# An antibody Fv against a valyl-tRNA synthetase tRNA-binding arm

The target is the valyl-tRNA synthetase tRNA-binding arm domain-containing protein of *Bacterioplanes sanyensis*.

Target sequence: MADSAASQLNQEDDIERLQDQVNLLEQEAQKISNKLSNDGFVSRAPAAKIEAEKQRLEKCQNLAQHYRERILSIVRG

Starting Fv, numbered sequentially along each chain: VH: EVKLVESGGGLVQPGGSLRLSCATSGFTYTIELIAWVRQPPGKALEWLAFIIVYKPKSTTDYSASVKGRFTISRDNSQSILYLQMNTLRAEDSATYYCARYNKKSSAFEYWGQGTLVTVSA VL: QVLMTQTPLSLPVSLGDQASISCRSSQSFVESDGSILLEWYLQKPGQSPKLLIYKASNLASGVPDRFSGSGSGTDFTLKISRVEAEDLGVYYCFQMVGLQMTFGGGTKLEIK

Backbone model:
Amino acid sequence: MADSAASQLNQEDDIERLQDQVNLLEQEAQKISNKLSNDGFVSRAPAAKIEAEKQRLEKCQNLAQHYRERILSIVRG
Amino acid sequence: EVKLVESGGGLVQPGGSLRLSCATSGFTYTIELIAWVRQPPGKALEWLAFIIVYKPKSTTDYSASVKGRFTISRDNSQSILYLQMNTLRAEDSATYYCARYNKKSSAFEYWGQGTLVTVSA
Amino acid sequence: QVLMTQTPLSLPVSLGDQASISCRSSQSFVESDGSILLEWYLQKPGQSPKLLIYKASNLASGVPDRFSGSGSGTDFTLKISRVEAEDLGVYYCFQMVGLQMTFGGGTKLEIK
């Protein structure tokens, strides 16, 4: 495990970069979740489009989870 | 020299809110991992949430039992962490601990003394 | 959901006895680097938990060598070779898997 000042700054930068990606993915997931909760969209959209939005939501959530796990792994060392 | 002190516990009505504090000192790393853990009287320990603090930002996550109701935050100095507890229920009655991860032991080695929360009508 | 099952729930002993406490996880949780993030804690009456064992088998600083941890996969054991009065209390296993952090239900070590 690296414990030099430069190595610690690199870890902080890596964590920040991963967290920025988590933030973007969770914002997108929230937008999709809001869309799927909207009666106007759900009643008017084709079933295939609704399913595509559900799959996109799951992908965002899974990738955000993966990045969160990487952040924790870095911190644990 | 590493020290954690919880405070802010007390009696609160169901549906109410309470903010706990975890005062921390003696940190030796620039990145810190801290958890909140509770223990209802006579029952087992239960993990609630963690925060990773890396200046000036943080990363948090929550157990399913409290997600959406509890929020970890910190002051700008990173010396005090908060647990904001909303929509409290009787099953939230417990002693609440904060615990700090130590990279040398690869474990949550440092614990505060706990603060008691009682949710009762 | 990761579940941790400790047995026994209560373990009455005489001072000087050997003691053995089991912890079983619903999932295998060996990390990619081969490490096992399983910890054992002792909570004495009225006190905060104190770390005994980390990474399944390593003694925390200041813990007497009459304590030992072992196990792999889903089955883990804490052993005390000769129980002393200061060892009485509730023992918890704990693990981190992904973002989940889970305690076992506890094992109370008490005098017969």

Every structure and binding outcome described here is a computational prediction, not a measurement.

## Around target L72 and R76

The first variant swaps F to P at VH position 50, K to Y at VH position 103 and L to K at VL position 37. VH F50 rests on target L72, VH K103 grazes target Q11 and the C-terminus, and VL L37 lies against target R76. Computed binding goes down sharply. No reliable pose emerges, so contacts cannot explain the loss.

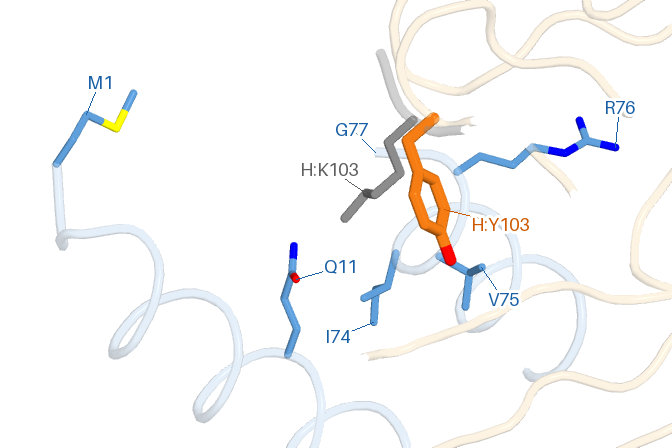
K to Y at VH position 103, with the old side chain gray, the new one orange and target residues, including Q11, V75 and R76, blue. In every panel, a dashed line is a polar contact in that particular model; the discussion ignores those that don't recur across predictions.

The next swaps are T to V at VH position 30, L to I at VH position 33 and L to N at VL position 37. The old residues respectively skim target Q8 and E12, cover L72 and V75, and meet R76. The predicted effect is strongly negative. VH I33 keeps only target V75, VL N37 hardly reaches R76, and VH I31 leaves Q11 and I15, suggesting a general loosening of the packing.

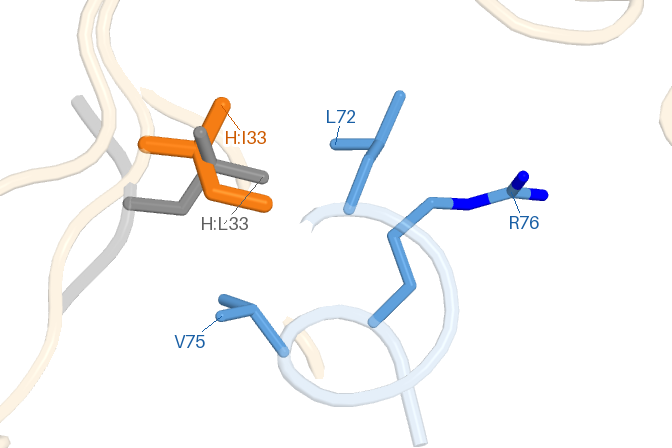
L to I at VH position 33, beside target L72, V75 and R76.

Swapping P to N at VH position 56 alters a residue with no steady target contact. This is expected to help, and the variant becomes the baseline. The asparagine makes no lasting contact either, and nearby gains and losses offer no clear explanation. Removing proline may let the loop relax.

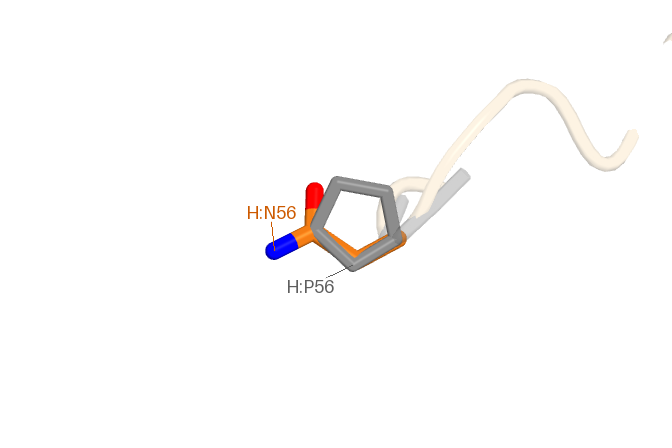
P to N at VH position 56, with the old binder overlaid on the new pose and no target residue close enough to draw.

In VL, E to W at position 31 and L to Q at position 37 replace a salt bridge and a packing contact with target R76. Computed binding holds level, and the baseline stands. VL W31 covers target L72, S73 and R76, while VL D33 supplies a new salt bridge to R76, probably offsetting the losses.

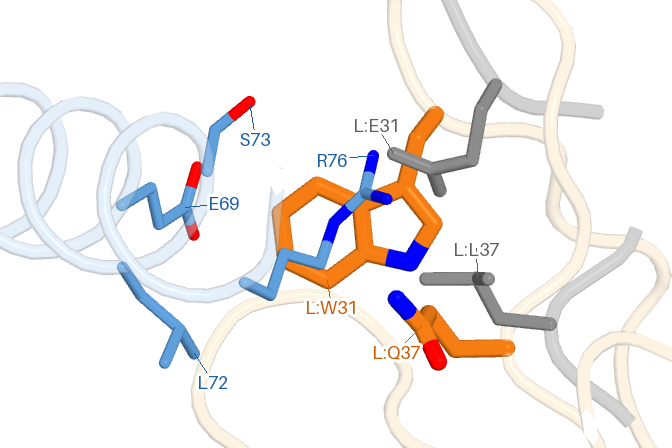
E to W at VL position 31 and L to Q at VL position 37, with target E69, L72, S73 and R76.

## CDR-H2, CDR-H3 and the neighbouring VL loops

One variant combines K to T at VH position 57, K to R at VH position 103 and M to Q at VL position 96. VH K57 forms salt bridges with target E16 and D20, VH K103 brushes the target's C-terminus, and VL M96 leans on target R76. The predicted effect is positive, and all three swaps enter the baseline.

VH T57 still touches target E16 and Q19. VH R103 pairs with target E12 and hydrogen-bonds to the backbone of I74 and V75, while VL Q96 and the VL G98 backbone hydrogen-bond to target R76. Arginine plausibly suits the free carbonyls at a helix end, although no single swap can be credited.

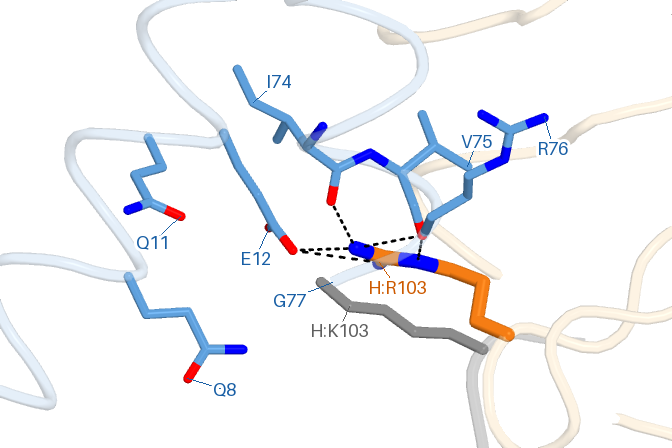
K to R at VH position 103, near target Q11, E12, I74 and V75.

Next come S to G at VH position 58, R to L at VH position 103 and L to M at VL position 99. The VH S58 backbone bonds to target Q19, VH R103 holds the helix end, and VL L99 spans target Q65, R68, E69 and L72. The combination is expected to hurt and is dropped. VH G58 loses target Q19, VL M99 loses Q65, and VH L103 cannot reproduce arginine's hydrogen bonds. Any of these may contribute.

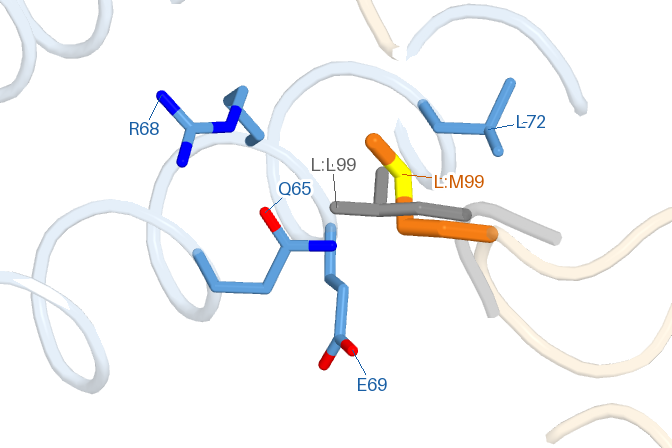
L to M at VL position 99, against target Q65, R68, E69 and L72.

K to R at VH position 55 is paired with F to Y at VL position 29. The lysine forms a salt bridge with target E16, while the phenylalanine has no stable target partner. The predicted effect is neutral, and neither swap is kept. VH R55 bridges target D13 and E16, and VL Y29 just reaches R76. An extra salt bridge may be worth little where water competes for the charges.

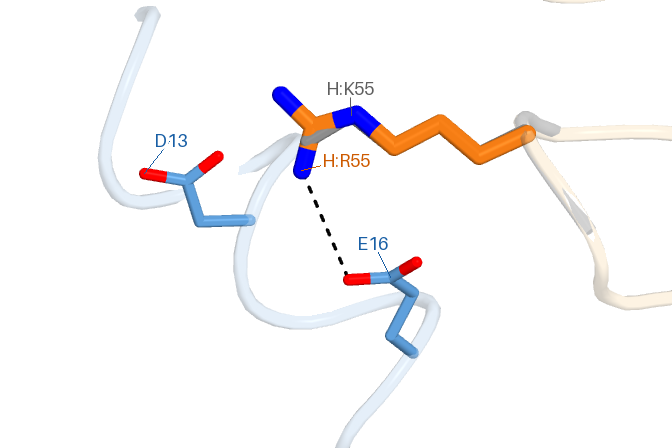
K to R at VH position 55, with target D13 and E16.

In VH, Y to T at position 54 accompanies S to L at position 106. The tyrosine lies across target E12, I15 and E16, and the serine grazes R76. Computed binding goes up, making this the baseline.

VH T54 preserves the packing and adds a hydrogen bond to target E16, while the backbones of VH K55 and N56 bond to target E12 and E16, respectively. The smaller residue may let the loop settle against the helix. VH L106 also gains packing against target R76, so either swap could be responsible.

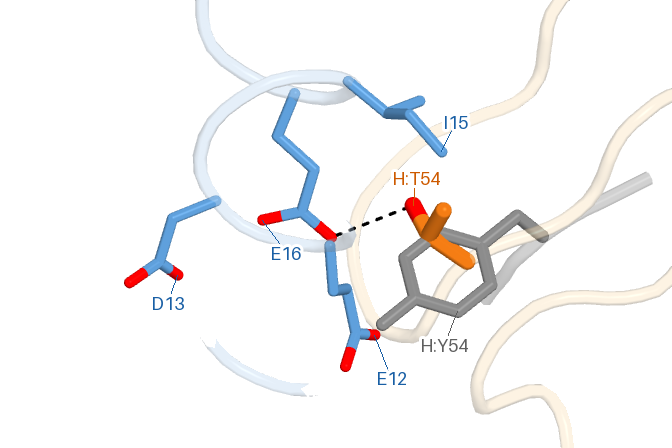
Y to T at VH position 54, facing target E12, D13, I15 and E16.

The following VH variant carries T to E at position 54, N to Y at position 56 and L to F at position 106. Both threonine and asparagine hydrogen-bond to target E16, and leucine rests on R76. The predicted effect is negative. The bonds to E16 disappear, VH E54 sits near target E12 and E16, and VH F106 scarcely meets R76. Charge repulsion probably compounds the lost contacts.

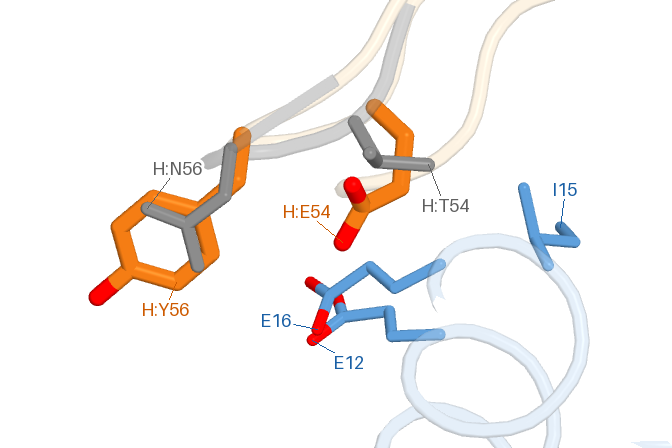
T to E at VH position 54 and N to Y at VH position 56, with target E12, I15 and E16.

On the same baseline, I to N at VH position 52 joins L to V at VH position 106. The isoleucine covers target L72 and V75, and the leucine touches R76. These swaps are expected to hurt greatly. VH N52 retains only target V75, and VH V106 largely falls short of R76. A polar amide is probably a poor match for this hydrophobic patch, though the shorter valine may share the blame.

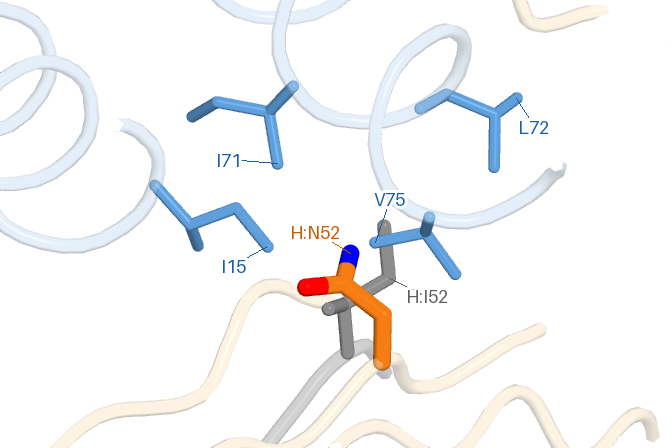
I to N at VH position 52, among target I15, I71, L72 and V75.

Another VH pair is T to K at position 57 and S to L at position 105. The threonine contacts target E16 and Q19, whereas the serine has no persistent contact. Computed binding is essentially unchanged, so the baseline remains. VH K57 regains a salt bridge to target D20, and VH L105 stays unengaged. VH F50 and I52 both lose target L72, perhaps cancelling the gain.

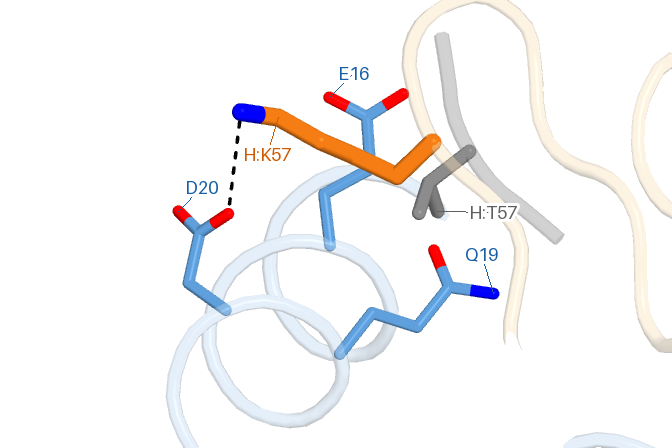
T to K at VH position 57, near target E16, Q19 and D20.

## The hydrophobic patch and its polar rim

A lone swap, L to W at VH position 33, replaces a residue resting on target V75. Computed binding goes down. Tryptophan reaches target L72, V75 and R76, but VH Y101 loses V75. The large ring may disturb its neighbours' fit despite touching more of the target.

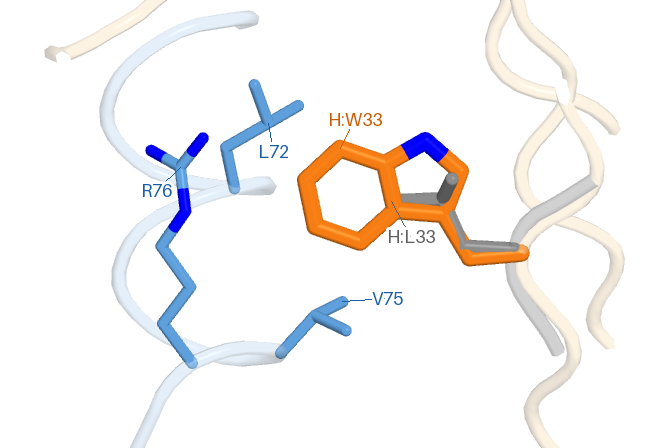
L to W at VH position 33, beside target L72, V75 and R76.

A further VH variant has N to R at position 56, S to N at position 58 and R to T at position 103. The old residues respectively bond to target E16, skim Q19, and bond to Q11 and the I74 and V75 backbone. No net effect is predicted, and the baseline is retained. VH R56 forms salt bridges with target E16 and D20, and the VH N58 backbone bonds to Q19, possibly compensating for the bonds that VH T103 lacks.

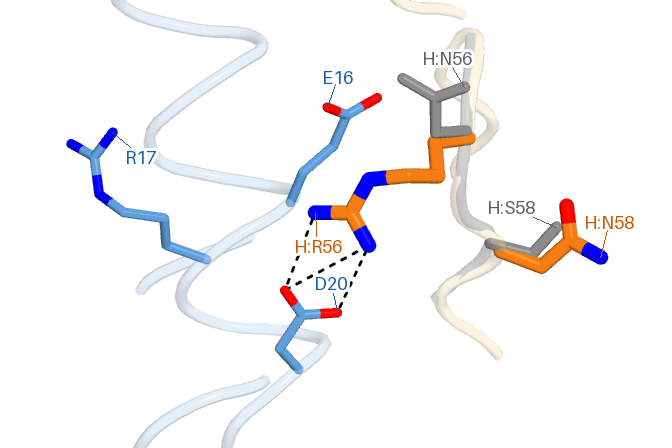
N to R at VH position 56 and S to N at VH position 58, with target E16, R17 and D20.

Taken alone, S to E at VH position 58 changes a residue that only brushes target Q19. It is expected neither to help nor to hurt, and is not adopted. Glutamate is equally peripheral, which probably explains why its charge is tolerated.

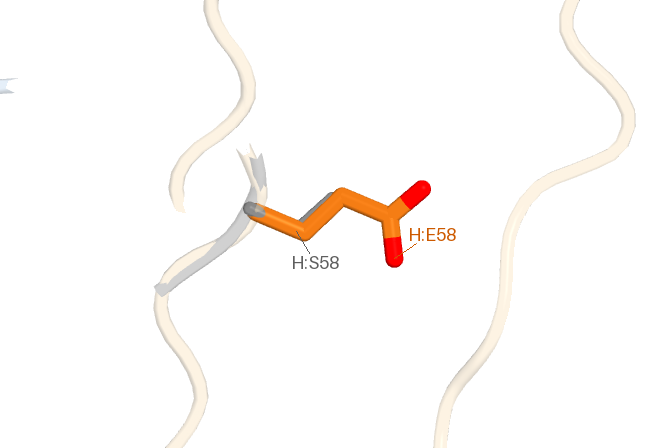
S to E at VH position 58, with no target residue near enough to show.

S to A at VH position 58 is then combined with L to S at VL position 37 and L to F at VL position 99. The serine skims target Q19, while the leucines respectively cover R76 and the helix face from Q65 to L72. The predicted effect is negative. VL F99 loses target Q65, and although VL S37 hydrogen-bonds to R76, packing there by both this position and VH L106 is lost. VH A58 remains marginal, so the VL swaps seem the likelier cause.

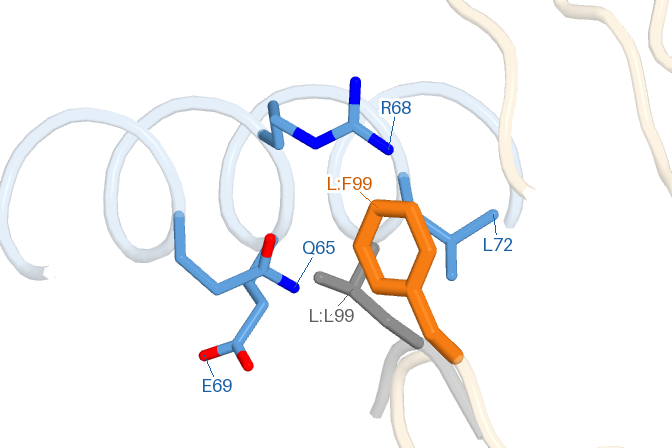
L to F at VL position 99, against target Q65, R68, E69 and L72.

T to R at VH position 57 replaces the threonine lying on target E16 and Q19. Computed binding stays about level, and threonine is kept. As with lysine, a salt bridge to target D20 appears while VH F50 and I52 leave target L72, suggesting the same trade.

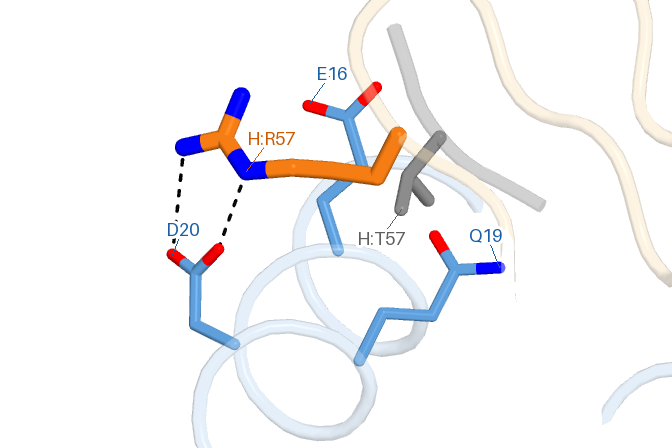
T to R at VH position 57, near target E16, Q19 and D20.

L to N at VH position 33 again alters the leucine on target V75. The swap is expected to hurt. Asparagine makes only glancing contact with V75, probably because a short polar side chain cannot replace leucine's hydrophobic fit.

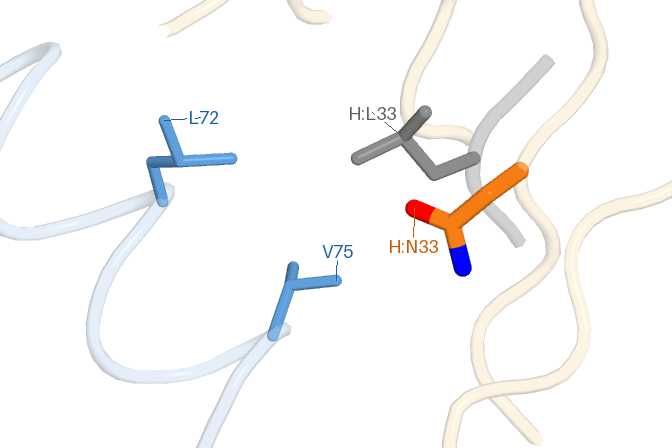
L to N at VH position 33, beside target L72 and V75.

## The whole interface

The best design is the baseline established by T54 and L106 in VH. It also carries the earlier VH N56, T57 and R103 and VL Q96, and its predicted binding is far better than that of the start.

Final Fv: VH: EVKLVESGGGLVQPGGSLRLSCATSGFTYTIELIAWVRQPPGKALEWLAFIIVTKNTSTTDYSASVKGRFTISRDNSQSILYLQMNTLRAEDSATYYCARYNRKSLAFEYWGQGTLVTVSA VL: QVLMTQTPLSLPVSLGDQASISCRSSQSFVESDGSILLEWYLQKPGQSPKLLIYKASNLASGVPDRFSGSGSGTDFTLKISRVEAEDLGVYYCFQQVGLQMTFGGGTKLEIK

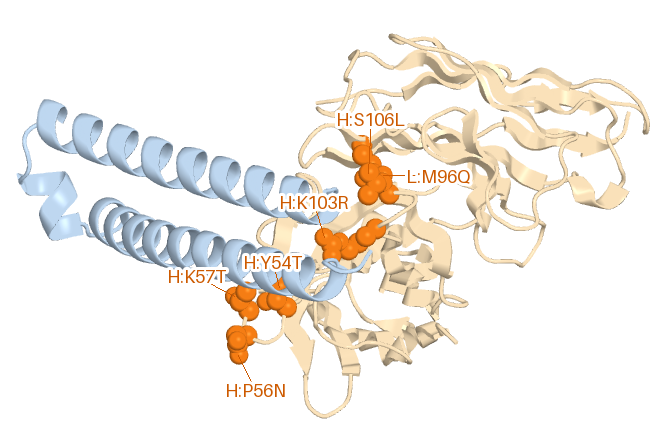
The final complex, with the target pale blue, the binder pale orange and side chains that differ from the start as orange spheres.

The predictions favor a hydrophobic centre, with VH L33, F50 and I52 over target L72 and V75, flanked by VH I31 and VL L99. Along target E12 and E16, they favor compact hydrogen-bonding residues such as VH T54 and N56. At the target's C-terminus, the preferred arrangement has VH R103 bonding to the backbone, with VH L106 and VL L37 packing against target R76 and VL Q96 hydrogen-bonding to it.

VH positions 55, 57 and 58 tolerate some variation, but extra salt bridges along this rim bring no net predicted gain. The predictions disfavor a much larger or a polar residue at VH position 33. Less certainly, because the swaps occur in combination, they also disfavor proline at VH position 50, a polar residue at VH position 52, an acid at VH position 54, and replacing leucine at VH position 106 or VL position 99.